# A nanobody against an Actinokineospora AMED_5909 family protein

The surface this nanobody covers is largely helical, with exposed aromatic side chains set among charged ones. It belongs to an AMED_5909 family protein from Actinokineospora, and the sequence may represent just one domain.

Target: MTRRSKPTRSPESIRTLQQAHAYLEPRRPVDSAPAVERVAFFRESARIYAAVAETDRFHHHEALYWATREREHAQAAQAELDRGKGVARVARHA

Starting nanobody: EVQLVESGGGTVQPGGSLRLSCEVSGTSSRIAIMGWDRQAPGKQRELVATIASSGSTYYADSVKGRFAISRDKDKNTVYLEMNNLKPEDTAVYYCDVYTVSPRTGSPRRSWGQGTQVTVSS

The two are predicted to dock like this:
């Protein structure tokens, strides 16, 4: 298998936890980003960290931890998106 | 089964310091990650800092340089030293633990009931 040294081009070149962090952190949405964008990001990041858990044996459980957190964020963003599709019922105060 | 005992919260003035601790007991599973989340009123729960069994650490950008996470390997205890505290740090802080069953490899994430940190002028 040919070694890849430029992970910035695509996520298929990501094999280590460090590479996953370097790829995802500049792309991470702010909390105020649209829910549809957050769902898309967190689903993709969860898949990337889950794949890294299988290729980075020294960081297996760390990668799984990150995959779990990204999946939880995706689920929360999806729930927000679902509420927004139904009605604009969310109050804009505390 | 898994028990998380958080302590060290309280009220301080801006610029002050606090040290949170969380002692984990009641488990034979391996503790792979320990850390802290926080939730401020009206906001989503956010990750603050983690420390892996390898010693690797992660910090949210909002706390880098001000907070330091550490662990006592012998006591399954994680600490968060919080310095130069700001009103924006006001939140309930939750101990966050990720364990792995040695028999099945099954992961489990647990967190405590939280400890209040209030930074008021």
């Amino acid at each position: 298998m040919t070694r890849r040294s430029k992970p910035t081009r695509s996520p298929e070149s990501i094999r280590t936890l460090q590479q996953a962090h370097a790829y995802l952190e500049p792309r991470r949405p702010v909390d105020s980003a649209p829910a549809v964008e957050r769902v898309a990001f967190f689903r993709e990041s969860a898949r990337i960290y889950a794949a890294v858990a299988e290729t980075d044996r020294f960081h297996h459980h760390e990668a799984l931890y990150w995959a779990t957190r990204e999946r939880e964020h995706a689920q929360a963003a999806q729930a927000e998106l679902d509420r927004g599709k139904g009605v604009a019922r969310v109050a804009r105060h505390a | 089964e898994v028990q998380l005992v958080e302590s060290g919260g309280g009220t301080v003035q801006p610029g002050g310091s606090l040290r949170l601790s969380c002692e984990v007991s009641g488990t034979s599973s391996r503790i792979a990650i320990m850390g802290w989340d926080r939730q401020a009123p009206g906001k989503q729960r956010e990750l603050v800092a983690t420390i892996a069994s390898s010693g690797s650490t992660y910090y949210a950008d909002s706390v880098k340089g001000r907070f330091a996470i550490s662990r006592d390997k012998d006591k399954n205890t994680v600490y968060l030293e919080m310095n130069n505290l700001k009103p924006e740090d006001t939140a309930v802080y939750y101990c966050d633990v990720y364990t792995v069953s040695p028999r099945t490899g099954s992961p489990r994430r647990s967190w405590g009931q939280g400890t209040q940190v209030t930074v008021s002028s």

Every structure and outcome here is computed, with no input from binding measurements. Numbering runs sequentially along each chain and follows no antibody scheme.

At the start, the binder's three variable loops (CDR1 to CDR3) and part of its framework surround target H61, E62, Y65, W66 and R69. Each candidate changes binder residues in the current lead, initially the starting nanobody, and is compared with that lead.

## CDR1 and CDR3 around target H61 and Y65

The first candidate is R30H+R109Y. In CDR1, R30 hydrogen-bonds to target H61. In CDR3, R109 forms a salt bridge with target E72 and lies against the like-charged target R69. The candidate ranks worse and is set aside. It cannot be placed reliably on the target, so its contacts are unknown. Losing either polar link could be responsible.

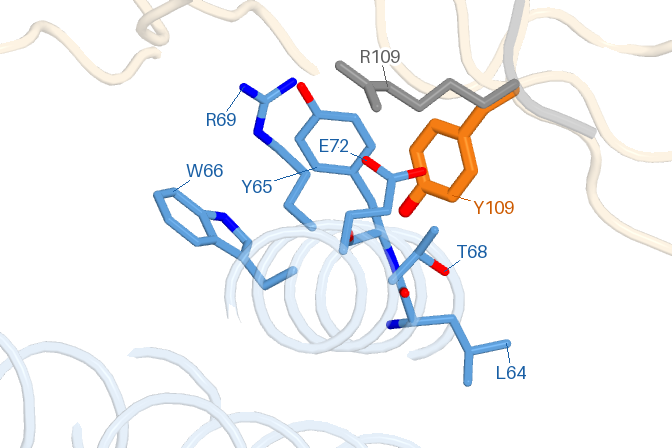
R109Y overlaid on the earlier pose near target R69 and E72, with the old side chain gray, the new one orange and target residues blue. Throughout, dashed lines are the polar contacts of just the one model drawn; only those that persist from model to model count as bonds in the text.

I33Y+Y98M alters CDR1 I33, which rests against target E62 and Y65, and CDR3 Y98, which meets target L64 and Y65. Predicted binding is weaker, and the binding mode is uncertain. Crowding at 33 or loss of the ring at 98 might explain it.

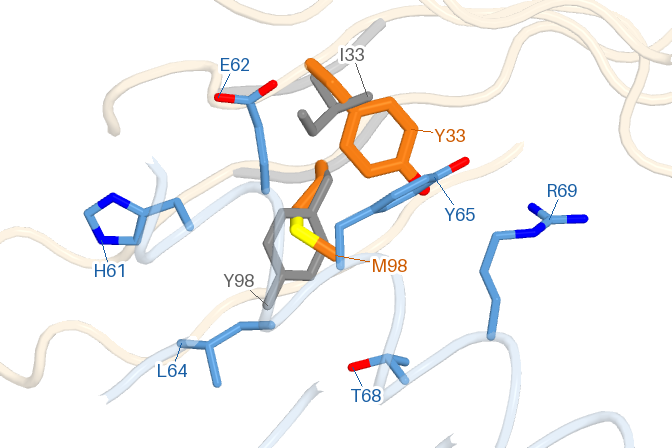
I33Y+Y98M overlaid on the earlier pose beside target E62, L64 and Y65.

Y98F removes only the hydroxyl from that same CDR3 tyrosine beside target L64 and Y65. The result is a predicted loss, again without a dependable placement. The hydroxyl seems to matter, but Y98 shows no hydrogen bond to the target, so the contacts do not say why.

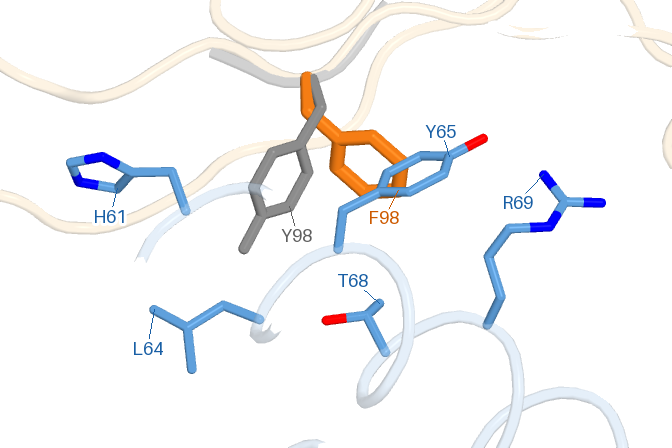
Y98F overlaid on the earlier pose near target L64 and Y65.

## CDR1 and CDR2 beside target E62 and W66

T50S+Y58L trims CDR2, where T50 touches target Y65 and Y58 leans on target W66. This candidate is predicted to bind more weakly, and its position on the target is unresolved. Smaller side chains may cover these aromatic rings less well. The starting nanobody remains the lead.

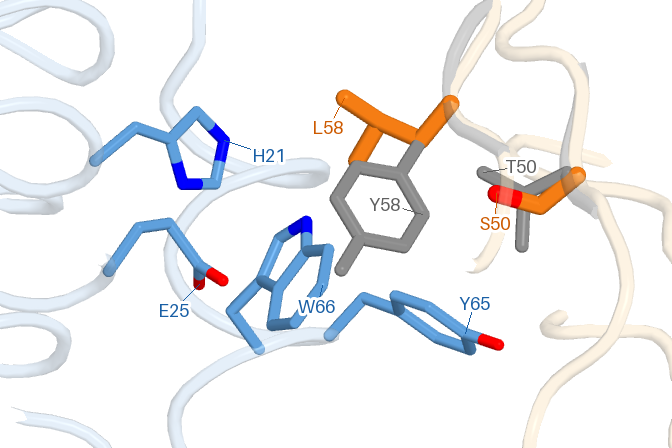
T50S+Y58L overlaid on the earlier pose near target Y65 and W66.

A32I enlarges a CDR1 alanine that touches target H61. Predicted affinity increases, and the candidate becomes the current lead. I32 reaches both H61 and E62 on the target, while binder Y58 gains contact with target E25. The branched hydrocarbon probably fills space that alanine leaves open.

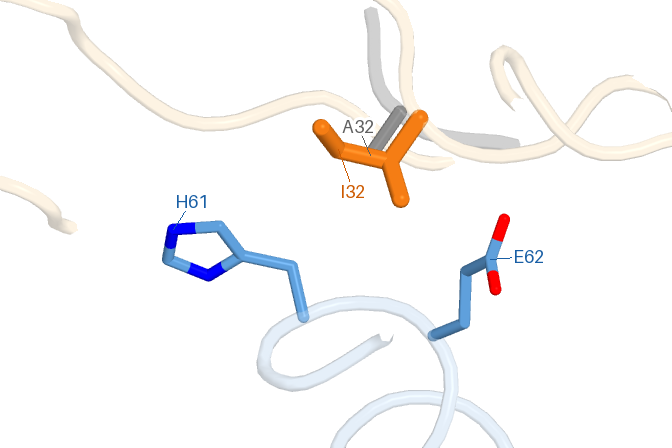
A32I beside target H61 and E62.

Y58F takes the hydroxyl off a CDR2 ring that now contacts target H21, E25 and W66 and hydrogen-bonds to E25. Predicted binding is much weaker, with no trustworthy model of the complex, and Y58 stays. Phenylalanine cannot donate that hydrogen bond, which suggests that this lead relies on a polar partner for E25.

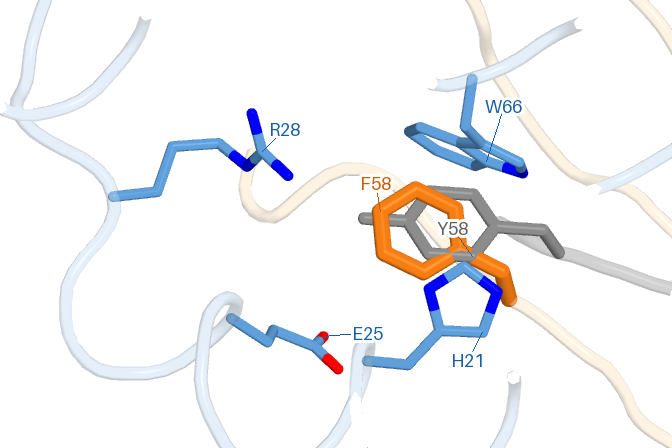
Y58F near target H21, E25, R28 and W66.

## CDR3 and the area around target E25

P102R replaces a CDR3 proline that has no consistent contact with the target. The candidate ranks better and is carried forward. R102 makes no lasting contact either, so the interface offers no explanation. An effect on loop shape or overall charge is possible.

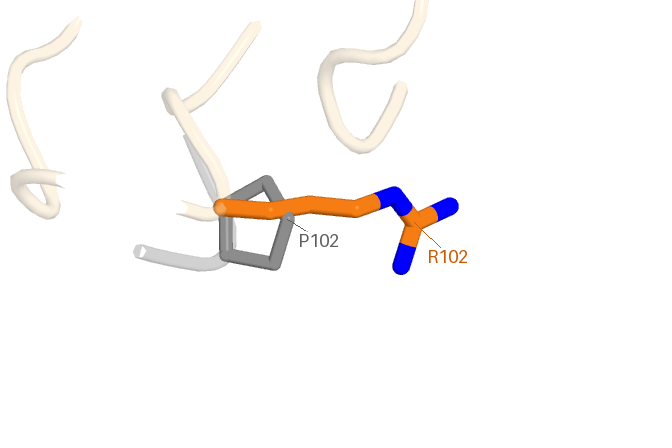
P102R, with no target residue close enough to be drawn.

Y58R+R109F involves CDR2 Y58, which touches target H21 and W66 and hydrogen-bonds to E25, and CDR3 R109, still beside target R69 and paired with E72. The pair gives a predicted gain and becomes the current lead. R58 keeps the H21 and W66 contacts and forms a salt bridge with E25, while F109 lies against target Y65, R69 and E72. Better charge matching may help at both sites, though neither change is tested alone.

The surroundings shift too. Binder Q44 hydrogen-bonds to the backbone of target A76, binder T50 reaches target W66, and binder E46 approaches the like-charged target D31. Binder S54 loses its hydrogen bond to target E62, and binder D96 its polar links to target Y65 and R69.

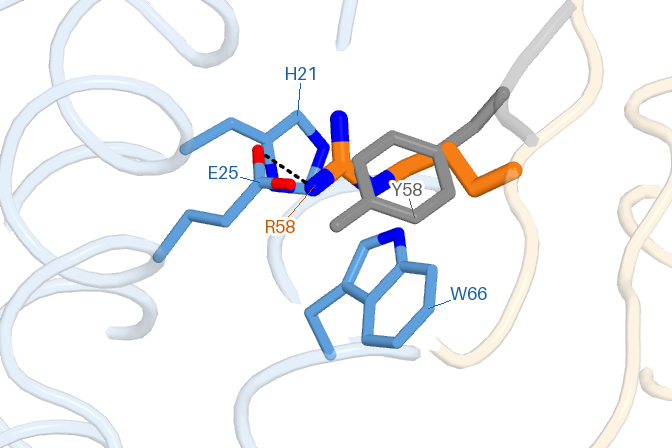
Y58R beside target H21, E25 and W66.

Y98K puts a flexible, charged chain in place of the CDR3 ring resting on target Y65. Predicted affinity decreases sharply, and no reliable arrangement emerges. Together with Y98F, this suggests that the site favors tyrosine's combination of ring and hydroxyl.

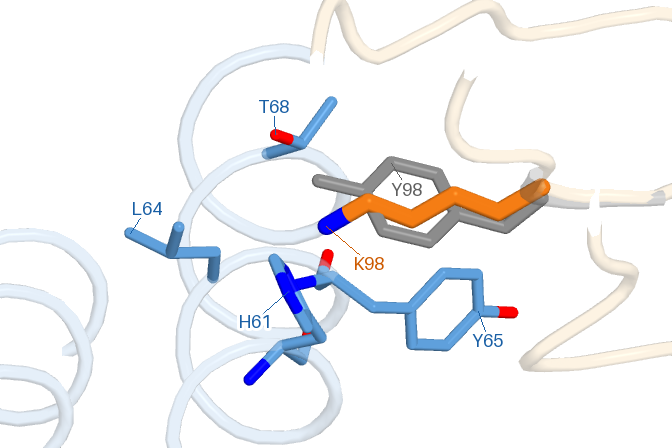
Y98K overlaid on the earlier pose near target L64 and Y65.

I32A+A52L+F109R restores two starting residues and enlarges a CDR2 alanine. In the lead, I32 touches target H61 and E62, A52 touches E62, and F109 covers Y65, R69 and E72. The candidate ranks far worse and is dropped, its placement uncertain. It undoes the favorable A32I and returns a positive charge to the vicinity of target R69, and leucine may also crowd E62.

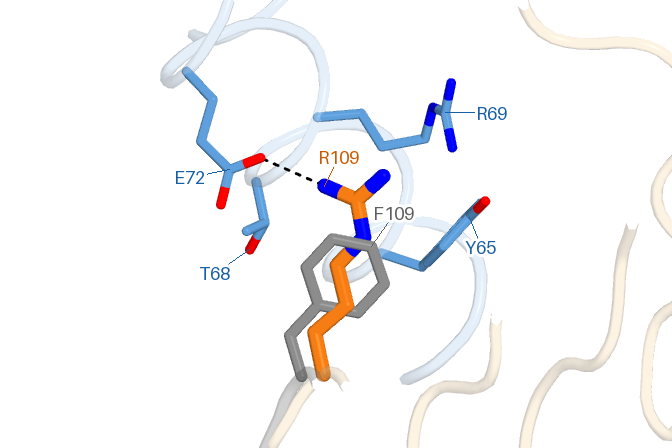
F109R near target Y65, R69 and E72.

## CDR2 and its neighbors across the helical face

I33V+S56Y+R58F shortens CDR1 I33, which touches target Y65, and alters two CDR2 residues. S56 has no persistent target contact, while R58 meets target H21 and W66 and pairs with E25. The candidate is predicted to bind more tightly and takes over as the current lead. V33 retains the Y65 contact. Y56 now lies against target H21 and W66 and hydrogen-bonds to E25, and F58 sits against target R28 and W66.

Binder S54 regains its bond to target E62, while binder T50 leaves target W66. Target E25 loses both a salt bridge with binder K64 and a like-charge neighbor, binder D61. Although Y58F alone brings a large predicted loss, phenylalanine is accommodated here, plausibly because Y56 takes over as the partner for E25. Credit belongs to the combination.

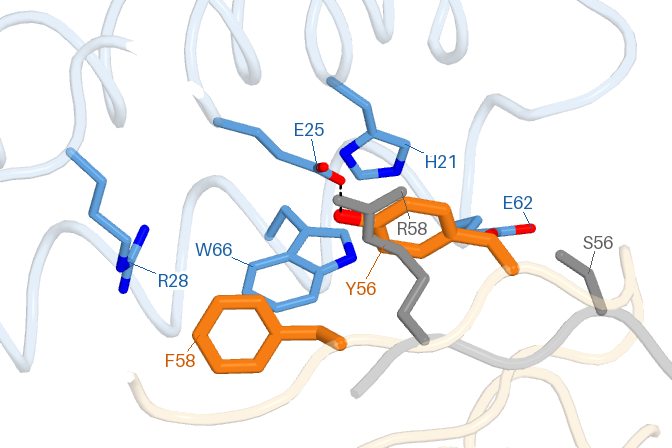
S56Y+R58F among target H21, E25, R28 and W66.

S53P+D96G+F109I changes CDR2 S53, which has no regular target contact, CDR3 D96, which only grazes target R69, and CDR3 F109, which rests on target Y65 and R69. A large predicted loss follows. P53 just brushes target E62, G96 has no stable contact, and I109 touches target Y65 and T68 but leaves R69. Binder F58 picks up target E25, but binder Y56 loses its E25 hydrogen bond and W66 contact. Altered backbone flexibility or the missing ring at 109 may unsettle the fit.

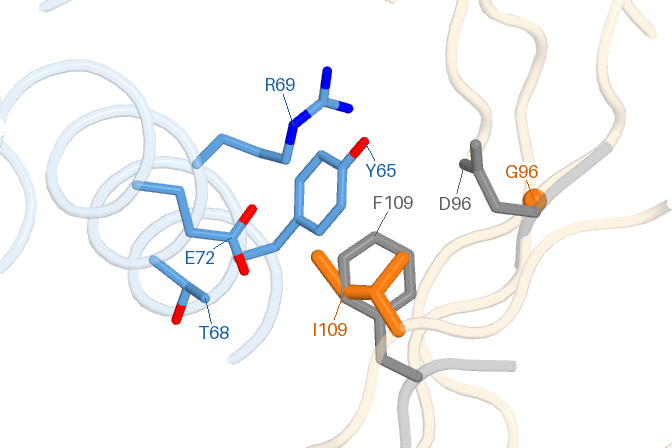
D96G+F109I near target Y65, T68 and R69.

I32H puts a polar ring where CDR1 isoleucine contacts target H61 and E62. Predicted binding is far weaker, so I32 stays. H32 keeps only H61. Farther away, binder Y56 loses its E25 bond and W66 contact on the target, and binder F58 parts from target R28. The fit at 32 appears to influence how CDR2 is seated.

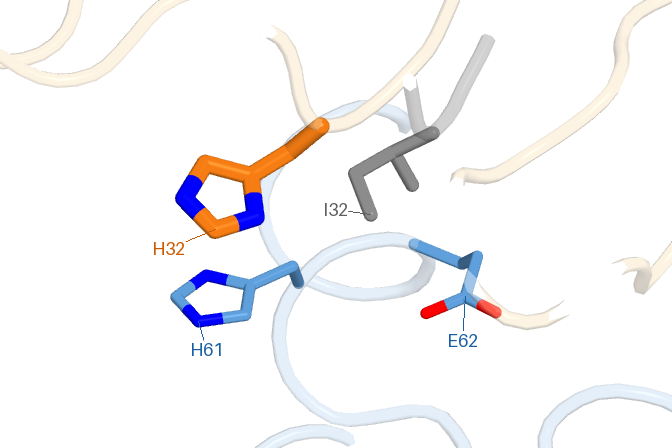
I32H beside target H61 and E62.

## CDR3 and CDR2 along target H61 to R69

Y98H+V100Y changes the CDR3 residues lying against target Y65 and H61, respectively. The candidate ranks much worse and has no dependable binding mode. Histidine may be a poor substitute for tyrosine, consistent with the other replacements at 98, or Y100 may be too bulky.

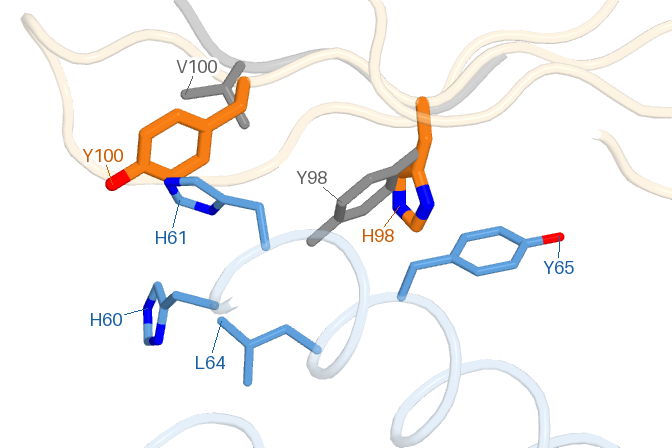
Y98H+V100Y overlaid on the earlier pose near target H61 and Y65.

Y56R+F109I replaces CDR2 Y56, which touches target H21 and W66 and bonds to E25, and CDR3 F109, which covers target Y65 and R69. Predicted affinity decreases steeply. R56 forms a salt bridge with target E62 instead, and I109 again trades target R69 for T68. Binder I32 and S54 lose their links to target E62, and binder F58 leaves target R28. The new ion pair apparently cannot make up for the lost contacts.

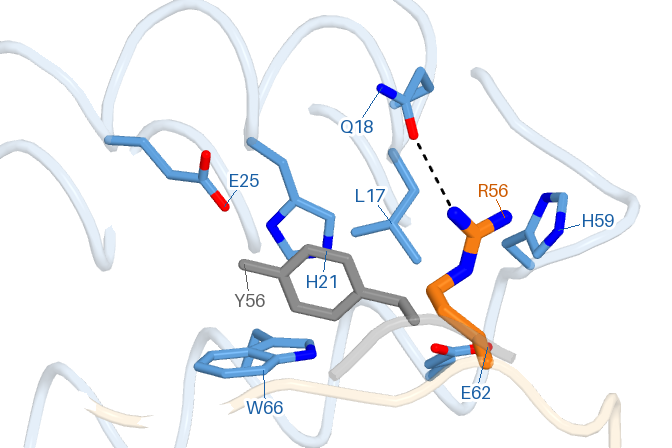
Y56R near target H21, E25, E62 and W66.

A52Y+D96P alters CDR2 A52, next to target E62, and CDR3 D96, in marginal contact with target R69. It is predicted to bind far more weakly, and its placement is unclear. Tyrosine may not fit at 52, or proline may distort the base of CDR3.

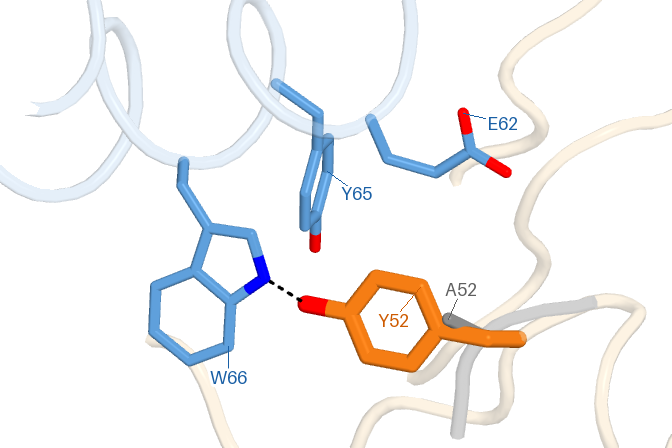
A52Y near target E62, Y65 and W66.

## The whole interface

The best design overall is the lead established by I33V+S56Y+R58F. Relative to the start, it carries A32I+I33V+S56Y+Y58F+P102R+R109F. It ranks far better than the starting nanobody, and its interface is predicted with confidence.

Final nanobody: EVQLVESGGGTVQPGGSLRLSCEVSGTSSRIIVMGWDRQAPGKQRELVATIASSGYTFYADSVKGRFAISRDKDKNTVYLEMNNLKPEDTAVYYCDVYTVSRRTGSPRFSWGQGTQVTVSS

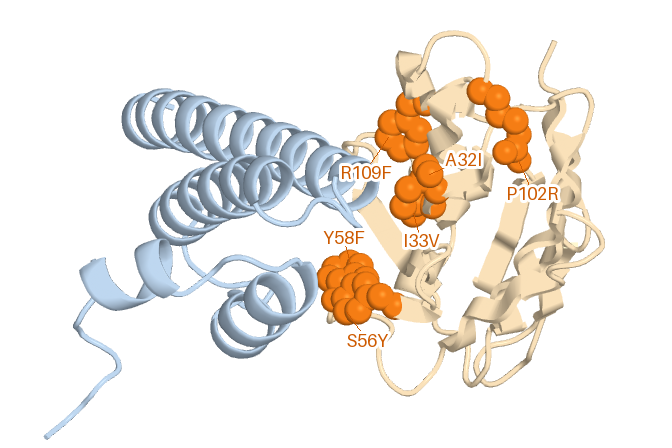
The final complex, with the target pale blue, the binder pale orange and side chains that differ from the start as orange spheres.

The predictions favor a binder that encloses target Y65, here with V33, T50, Y98 and F109, and covers target W66 with L47, Y56 and F58. Tyrosine is preferred at binder 98. Target H61 and E62 suit compact nonpolar neighbors, namely binder I32, A52 and V100, with binder S54 bonding to E62. Target E25 appears to want a hydrogen-bond donor or positive charge from binder 56 or 58. Target R69 pairs with framework D37 and accepts an aromatic ring at binder 109. Binder R102 is favored for reasons the contacts do not reveal.

The predictions argue against replacing binder Y98, putting alanine or histidine at 32, or removing the CDR2 partner of target E25 without a substitute. Bulk at binder 52, glycine or proline at 96 and isoleucine at 109 also look unpromising, though that evidence comes only from combined changes.